The starting design was a 116-residue nanobody set against a DUF3775 domain-containing protein from Rhodobacterales.

Target sequence: MLDISLAKIVRVIALAREYGSDGVSTRRYISELNEDEQSSLVALMWVGRGSYAPDDIEEARRLAVAEHTAPTETYLGGEPQLADMLEDGLDAMEINVADAEDHLRERP

Starting nanobody: EVQLQASGGGLVQAGGSLRLSCAASRSLFSKYPVGWYRQAPGKQRELVASISSDGRTYYPDSVKGRFAISRDNAENTVYLQMNSLKPEDTAVYYCNTMVPYRPDFWGQGTQVTVSS

Backbone model:
Amino acid sequence: MLDISLAKIVRVIALAREYGSDGVSTRRYISELNEDEQSSLVALMWVGRGSYAPDDIEEARRLAVAEHTAPTETYLGGEPQLADMLEDGLDAMEINVADAEDHLRERP
Amino acid sequence: EVQLQASGGGLVQAGGSLRLSCAASRSLFSKYPVGWYRQAPGKQRELVASISSDGRTYYPDSVKGRFAISRDNAENTVYLQMNSLKPEDTAVYYCNTMVPYRPDFWGQGTQVTVSS
């Protein structure tokens, strides 16, 4: 179970795509999330990169809490594919993204 | 730093098999997930197999049923058995262990080339 809102996940994705995973704005936003939100973000990225199956999201989140030995924004910022991994994690978890995407359903 | 070395690549005919090995300098494989990844020219690196610390495995649909990951903790080695190989499996293959909160280190990888 993820302890972070979809809106905050989407915000991190947007920042990473615009400024890079290690961009100042991206790192600052991640650093200001609380520990439960940060560990959820890390677990989602691990699912997205294939290190954990979606069904193992709770195990991944527990490991992220237990092994939190470096700043989350530094760790995630070191992943140039962060945005793609977070999106892949959302897809694997079957989490629906905001209504704006629903308006694009009619074209190929 | 933990160093991972993938080996066992080579040239093989379509339909053939190869077994890749991934050796670590330290006994970290029993603690963290290990993944095999591949990267073809001009494409992003993609996962092809992972094994959790407790032995659970995961495969994307593109290789499911053809590839098998296994771990030998006594030898600090992870293997990838690749069967029914296709030309689209041609890539440089990398192994990596996910050490929480540490940057990935990919190394050189091992080239697998599948000819028709």
């Amino acid at each position: 179970m993820l302890d972070i809102s979809l809106a905050k996940i989407v915000r991190v994705i947007a920042l990473a795509r615009e400024y890079g995973s290690d961009g100042v704005s991206t790192r600052r936003y991640i650093s200001e999330l609380n520990e439960d939100e940060q560990s959820s973000l890390v677990a989602l990225m691990w699912v997205g990169r294939g290190s954990y199956a979606p069904d193992d999201i709770e195990e991944a989140r527990r490991l992220a809490v237990a092994e939190h030995t470096a700043p989350t924004e530094t760790y995630l910022g070191g992943e140039p594919q962060l945005a793609d991994m977070l999106e892949d994690g959302l897809d694997a978890m079957e989490i629906n993204v905001a209504d704006a995407e629903d308006h694009l359903r009619e074209r190929p | 730093e933990v160093q991972l070395q993938a080996s066992g690549g080579g040239l093989v005919q379509a339909g053939g098999s190869l077994r890749l090995s991934c050796a670590a300098s330290r006994s970290l494989f029993s603690k963290y997930p290990v993944g095999w990844y591949r990267q073809a020219p001009g494409k992003q690196r993609e996962l092809v197999a992972s094994i959790s610390s407790d032995g659970r495995t995961y495969y994307p649909d593109s290789v499911k049923g053809r590839f098998a990951i296994s771990r030998d903790n006594a030898e600090n080695t992870v293997y990838l058995q690749m069967n029914s190989l296709k030309p689209e499996d041609t890539a440089v293959y990398y192994c990596n262990t996910m050490v929480p909160y540490r940057p990935d280190f990919w190394g050189q990888g091992t080239q697998v080339t599948v000819s028709s």

All structures were generated by a model, and all binding effects were predicted from them, with nothing measured. Residues are numbered sequentially along each chain, without an antibody numbering scheme.

The nanobody's CDR3 loop lay against a largely helical patch, with Met98 and Pro100 on target Trp46, and Tyr101 among target residues including Val42, Ala64 and Tyr75. Binder Asp104 formed a salt bridge with target Arg49. Pro33 of CDR1, Leu47 of the framework and Ser50 of CDR2 met the target loop from Gly50 to Tyr52. Farther along CDR2, Asp54 sat near target Glu59, and Arg56 paired with target Asp56.

## Round 1: Met98 and Val99

Binder Met98, which rested on target Trp46, Arg49, Ser51 and Tyr52, went to Tyr, and Val99, which grazed target Tyr75, went to Met. There was reason to expect much weaker binding, and the starting design was retained. The variant could not be placed reliably on the target. A rigid ring may have been too bulky to replace flexible methionine, though either substitution could have been responsible.

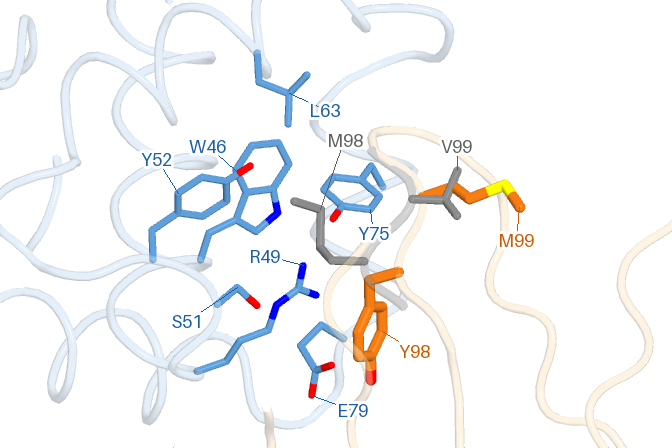
Met98 to Tyr and Val99 to Met near target Trp46, Arg49 and Tyr75, with old side chains gray, new ones orange and target residues blue. Each close-up shows one of several predicted models, with close polar atoms joined by dashes; the description keeps to bonds found in a majority of the models.

## Round 2: Met98 and Tyr101

Met98 to Phe, beside target Trp46, came with Tyr101 to Lys. The tyrosine had touched target Val42, Ala64, Glu67, His68, Ala70 and Tyr75 and hydrogen-bonded to the Ala64 backbone. Introduced into this binder, the pair was a large predicted setback. No dependable pose emerged, but a slender, charged lysine would probably cover that surface poorly.

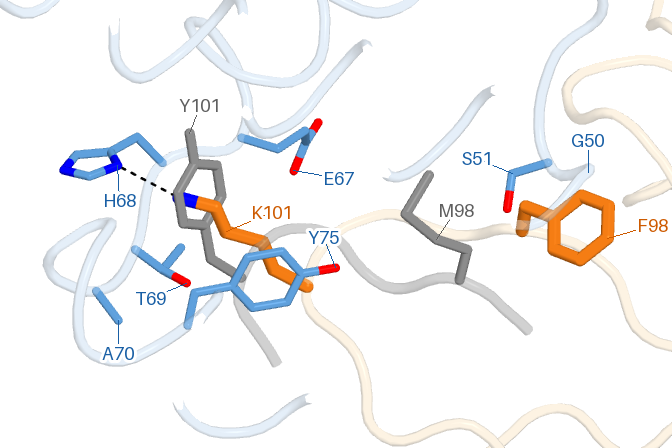
Tyr101 to Lys and Met98 to Phe, with target Ser51, Glu67, His68 and Tyr75.

## Round 3: Pro33 and Arg56

Binder Pro33, lying against target Ser51 and Tyr52, became Asp, while Arg56, the salt-bridge partner of target Asp56, became Tyr. The variant's modelled grip was far looser than before. Its position was uncertain, but adding a negative charge and removing a positive one plausibly suited this acidic surface badly.

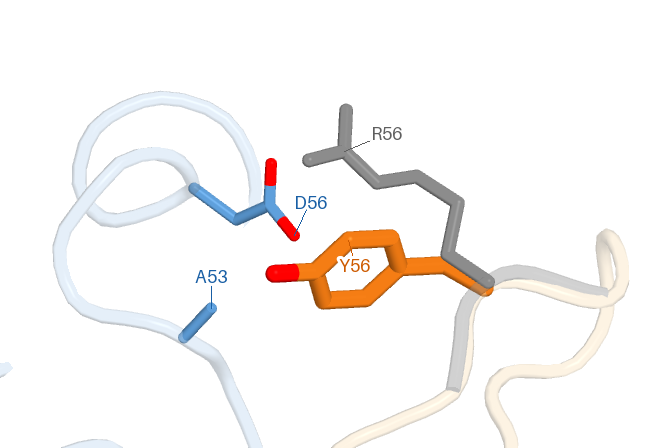
Arg56 to Tyr, laid onto the earlier design's pose beside target Ala53 and Asp56.

## Round 4: Tyr32 and Asn96

Tyr32 to Arg and Asn96 to Trp replaced binder residues that only brushed target Glu67 and Arg49, respectively. With both present, the binder's hold was predicted to loosen. There was no trustworthy pose to explain why, or to show whether the arginine reached the glutamate.

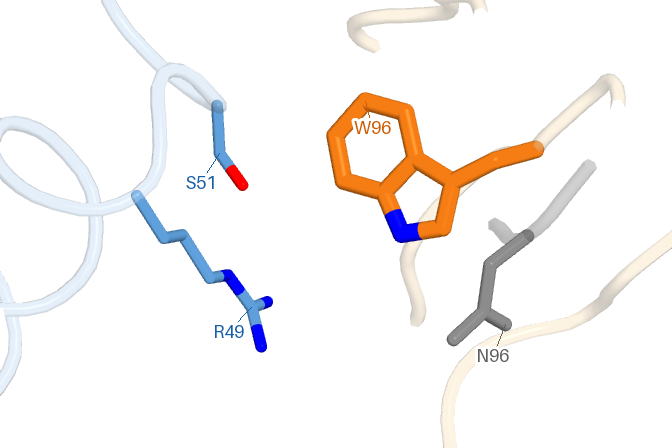
Asn96 to Trp, near target Arg49 and Ser51.

## Round 5: Val34 and Ser53

Binder Val34, which had no consistent target contact, went to Met, and Ser53, at the edge of target Glu59, went to Gly. Predicted affinity improved greatly, making this the best design so far.

Neither new residue gained a contact. Instead, binder Tyr32 now lay against target Glu67 and hydrogen-bonded to it, and binder Ser50 met target Ser51. Binder Met98 left target Ser51 and Tyr52, and Asp104 was no longer close to the like charge of target Glu79. The benefit therefore seemed indirect, perhaps a resettling of the loops, and could not be assigned to either substitution alone.

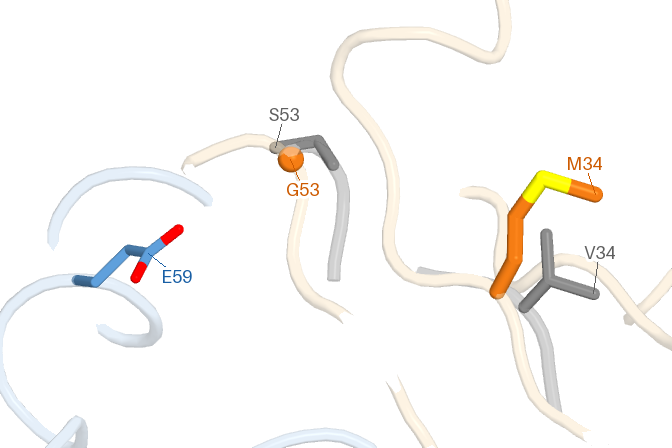
Ser53 to Gly and Val34 to Met, with target Glu59.

## Round 6: Asp54 and Met98

Asp54 to Gly came with Met98 to Leu. The aspartate had pressed against target Glu59 while hydrogen-bonding to it through the backbone, and the methionine had touched target Trp46 and Arg49. There was reason to expect stronger binding, and both substitutions were carried forward.

Gly54 kept the hydrogen bond, which needs no side chain, and probably relieved repulsion between the two acids. Leu98 kept methionine's partners, although binder Pro33 lost contact with target Ser51. Either substitution might have supplied the gain.

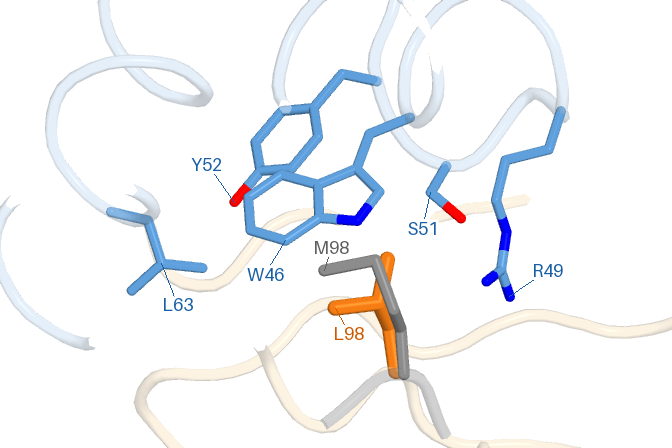
Met98 to Leu, among target Trp46, Arg49, Ser51, Tyr52 and Leu63.

## Round 7: Pro100 and Arg102

Binder Pro100, nestled against target Trp46, Leu63 and Glu67, became Arg, and Arg102, which skimmed target Tyr75, became Asn. In this binder, the pair was a major setback for computed binding. No reliable pose was found. A long, charged side chain may have been a poor replacement for a compact ring on a mostly nonpolar patch.

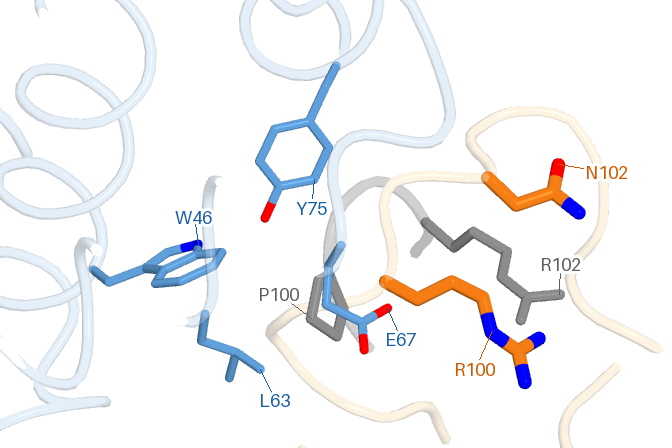
Pro100 to Arg and Arg102 to Asn, with target Trp46, Leu63, Glu67 and Tyr75.

## Round 8: Gly54 and Tyr101

Binder Gly54, whose backbone bonded to target Glu59, went to Glu, and Tyr101, spread between target Val42, Ala64 and Tyr75, went to Asn. The variant's predicted grip was much looser.

Glu54 kept the backbone bond and gained a salt bridge with target Arg62, but put an acid beside Glu59 again. Asn101 hydrogen-bonded to target Thr69 and the Glu67 backbone while giving up the ring's packing. Binder Ser50 and Leu98 also lost contacts. The new polar bonds apparently could not repay these losses.

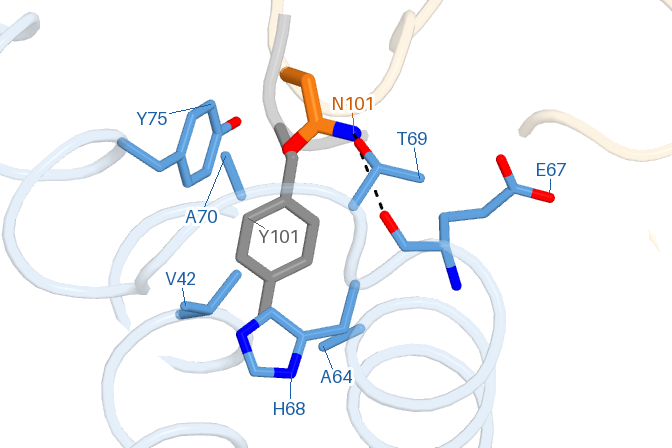
Tyr101 to Asn, among target Val42, Ala64, Glu67, Thr69 and Tyr75.

## Round 9: Gly53 and Pro100

Gly53 to Lys altered a binder residue that scarcely reached target Glu59, and Pro100 to Leu altered one seated on target Trp46, Leu63 and Glu67. With these present, the hold was expected to loosen sharply. The model gave no convincing placement. Leucine is nonpolar but lacks proline's backbone constraint, and lysine lacks glycine's freedom, so either loop might have changed shape.

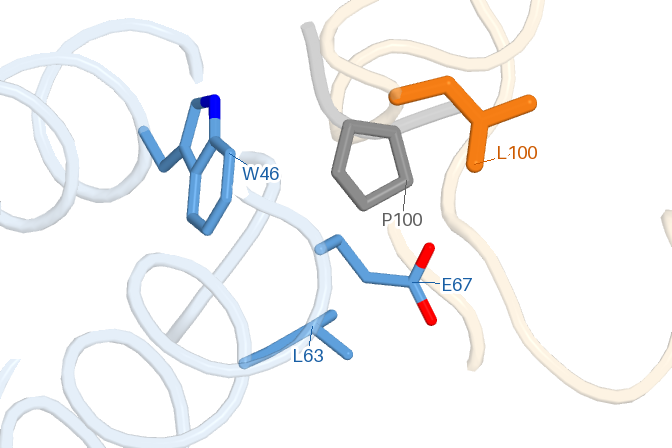
Pro100 to Leu, against target Trp46, Leu63 and Glu67.

## Round 10: Tyr58 and Arg102

Binder Tyr58, which touched target Ala53, became Leu, and Arg102, in glancing contact with target Tyr75, became Tyr. Computed affinity improved, and this became the best design so far.

Leu58 reached target Tyr52 as well as Ala53, while Tyr102 remained peripheral. Binder Pro33 regained target Ser51 as Ser50 lost it, and the hydrogen bonds from binder Ser52 to target Glu59 and from Tyr101 to target Ala64 disappeared. A closer nonpolar fit at position 58 was a plausible cause, though it was not tested alone.

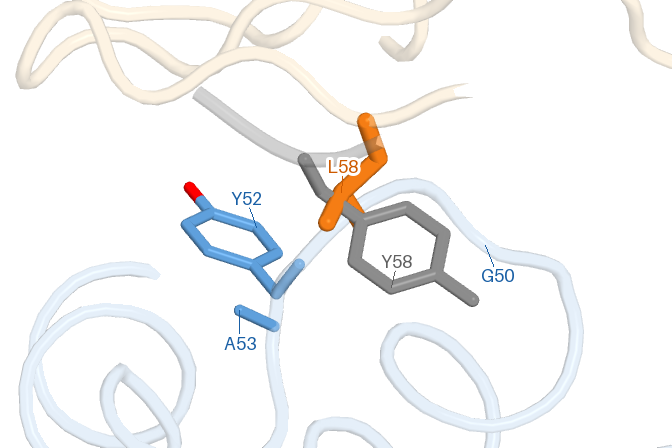
Tyr58 to Leu, beside target Gly50, Tyr52 and Ala53.

## Round 11: Tyr32 and Tyr101

Binder Tyr32, which lay on target Leu63 and Glu67 and hydrogen-bonded to the latter, went to Asn. Tyr101, in its broad site between target Val42 and Tyr75, went to Leu. There was reason to expect far weaker binding. The pose was unresolved, but removing both rings probably sacrificed much of the buried surface.

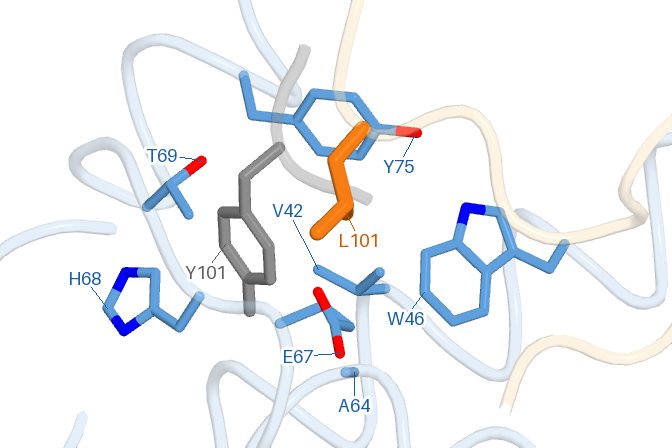
Tyr101 to Leu, with target Val42, Trp46, Ala64, His68 and Tyr75.

## Round 12: Ser52 and Tyr102

Binder Ser52, touching target Tyr52, became Asn, and Tyr102, just reaching target Tyr75, became Met. Together they were a predicted setback for binding. Asn52 kept its contact and added a hydrogen bond to target Asp56, while Met102 stayed at the margin. These contacts did not explain the decline.

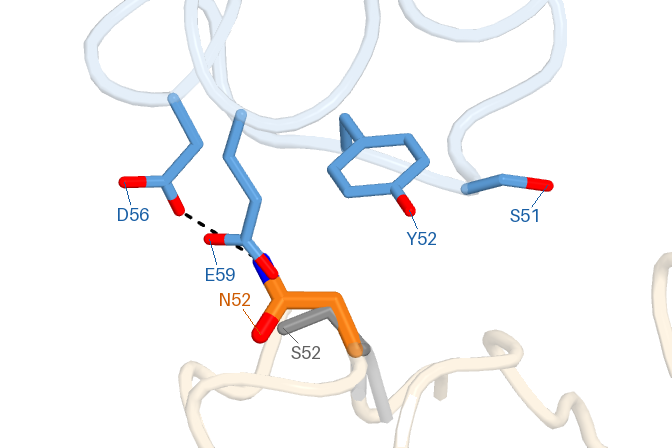
Ser52 to Asn, near target Ser51, Tyr52, Asp56 and Glu59.

## Round 13: Gly54 and Pro100

Gly54 to Asn, at the binder's backbone bond to target Glu59, accompanied Pro100 to Gly, on target Trp46, Leu63 and Glu67. The variant's computed grip was far looser, and it had no well-defined pose. Glycine at position 100 would remove both the ring's packing and its stiffness, which may have accounted for part of the loss.

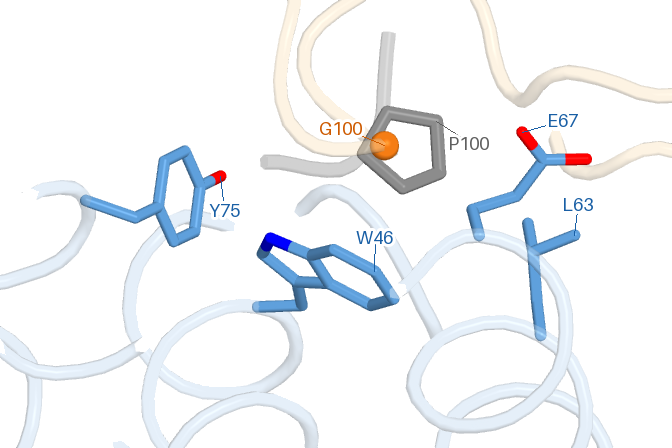
Pro100 to Gly, with target Trp46, Leu63, Glu67 and Tyr75.

## Round 14: Leu98 and Tyr102

Binder Leu98, against target Trp46 and Arg49, went to Phe, and Tyr102, brushing target Tyr75, went to Trp. With both in place, the hold was predicted to loosen greatly.

Phe98 additionally reached target Ser51 and Tyr52, Trp102 stayed peripheral, and Tyr101 recovered its bond to target Ala64. However, binder Tyr32 lost target Glu67, binder Ser52 lost target Tyr52, and Asp104 again approached target Glu79. The larger residue at 98 may have made its contacts by displacing others, consistent with the earlier aromatic variants there.

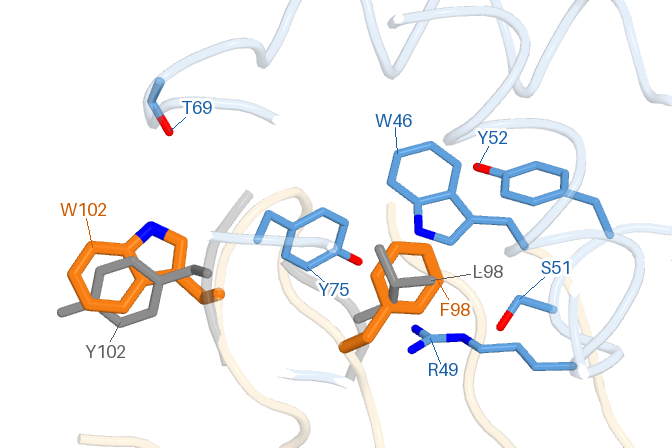
Leu98 to Phe and Tyr102 to Trp, with target Trp46, Arg49, Tyr52, Thr69 and Tyr75.

## Round 15: Gly53 and Pro100

Binder Gly53, on the fringe of target Glu59, returned to Ser, while Pro100, on target Trp46, Leu63 and Glu67, became Ala. Predicted affinity was greatly reduced, with no credible pose. Alanine may have replaced proline's shape poorly, but the variant also undid part of round 5, so the cause remained ambiguous.

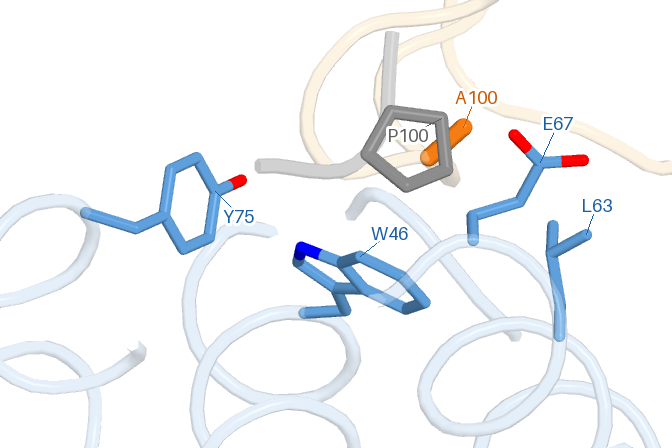
Pro100 to Ala, beside target Trp46, Leu63, Glu67 and Tyr75.

## Round 16: Leu58 and Tyr101

Leu58 to Ala changed the binder's contact with target Tyr52 and Ala53, and Tyr101 to Phe changed a residue whose many partners included target Thr72. There was reason to expect much weaker binding.

Ala58 only grazed Ala53, and Phe101 kept every partner except Thr72. Lost packing at 58, the missing hydroxyl at 101, or both could have been responsible.

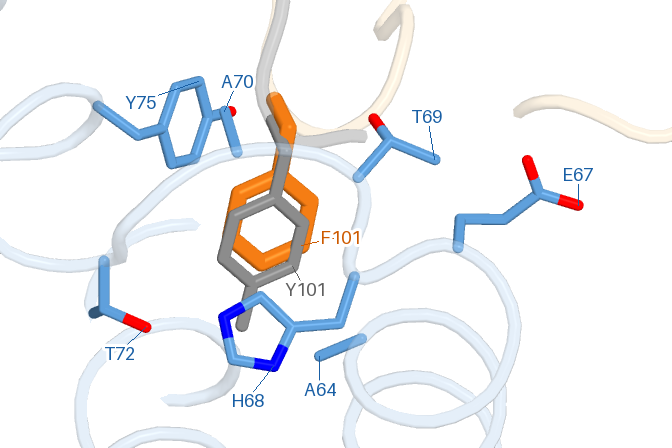
Tyr101 to Phe, among target Ala64, Glu67, His68, Thr72 and Tyr75.

## Round 17: Leu58 and Tyr101

Binder Leu58, on target Tyr52 and Ala53, went to Ile, and Tyr101, between target Val42, His68 and Tyr75, went to Gly. The combination was a severe setback for predicted binding. No firm pose emerged. Deleting the whole aromatic side chain seemed the likelier cause, although isoleucine's different branching might also have mattered.

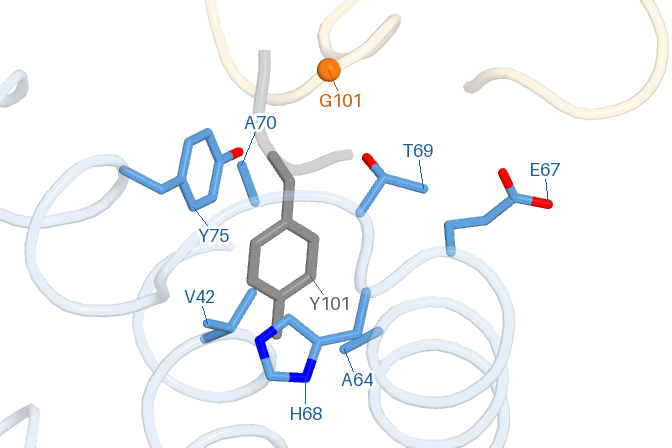
Tyr101 to Gly, laid onto the earlier design's pose with target Val42, Ala64, His68 and Tyr75.

## Round 18: Leu58 and Val99

Binder Leu58, against target Tyr52 and Ala53, reverted to Tyr, and Val99, lightly touching target Tyr75, became Asp. The variant's modelled grip was much looser, and its placement was doubtful. Earlier designs had accommodated Tyr58, so suspicion fell more on the new negative charge in CDR3, near an already acidic target.

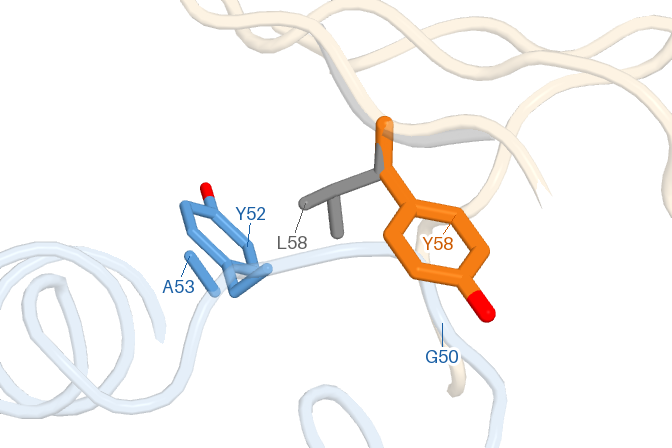
Leu58 to Tyr, laid onto the earlier design's pose near target Gly50, Tyr52 and Ala53.

## Round 19: Leu98 and Tyr101

Binder Leu98, on target Trp46 and Arg49, returned to Met, and Tyr101, spanning the target surface from Val42 to Tyr75, became Leu. With this pair present, the hold was expected to loosen greatly. New contacts could not be assigned with confidence. Since Met98 had been tolerated before, loss of the tyrosine was probably the larger problem.

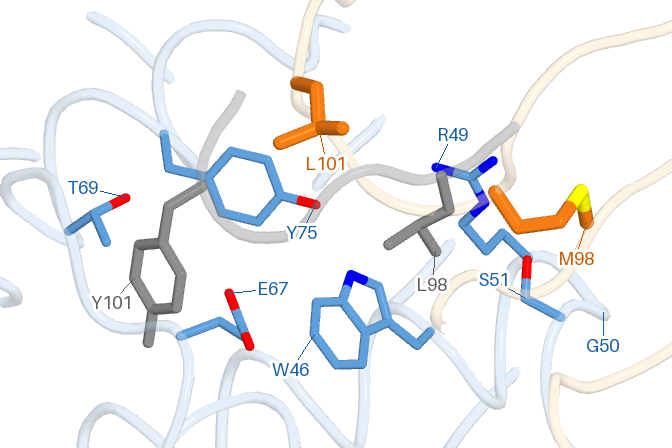
Tyr101 to Leu and Leu98 to Met, with target Trp46, Arg49, Glu67 and Tyr75.

## The resulting design

The best design overall came from round 10. It carried Val34 to Met, Ser53 to Gly, Asp54 to Gly, Tyr58 to Leu, Met98 to Leu and Arg102 to Tyr. Its interface was modelled with confidence, and its predicted binding was far better than that of the start.

Final nanobody: EVQLQASGGGLVQAGGSLRLSCAASRSLFSKYPMGWYRQAPGKQRELVASISGGGRTLYPDSVKGRFAISRDNAENTVYLQMNSLKPEDTAVYYCNTLVPYYPDFWGQGTQVTVSS

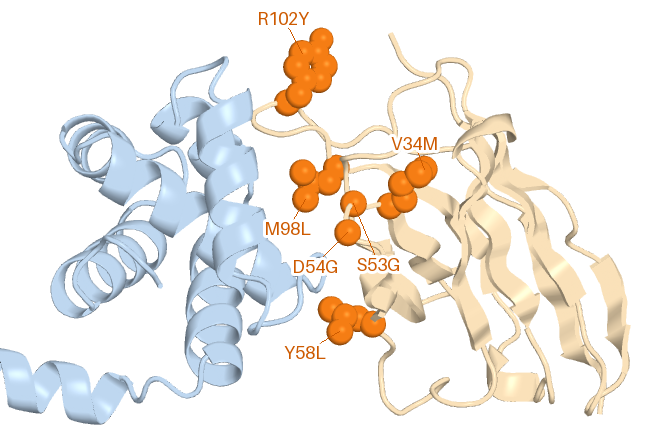
The whole final complex, with the target pale blue, the binder pale orange and side chains that differ from the start as orange spheres.

## What this target wants

The predictions favored a CDR3 with Pro100 against target Trp46 and Leu63, and Tyr101 covering the surface around target Val42, Ala64 and Tyr75. Every variant that replaced either fared far worse, though each also carried a second substitution. At binder position 98, the predictions favored a medium-sized aliphatic side chain such as leucine over an aromatic ring.

Around that core, the favored design had glycines at 53 and 54 beside target Glu59, Met34 away from the interface, and Leu58 on target Tyr52 and Ala53. It kept binder Tyr32 on target Glu67, and binder Pro33, Leu47, Ser50 and Ser52 along the target's Gly50 to Tyr52 loop. Salt bridges joined binder Lys31, Arg56 and Asp104 to target Glu67, Asp56 and Arg49, respectively.

The predictions argued against placing acids near the target's own, shrinking the side chains at 58 and 101, and trading broad packing for isolated hydrogen bonds.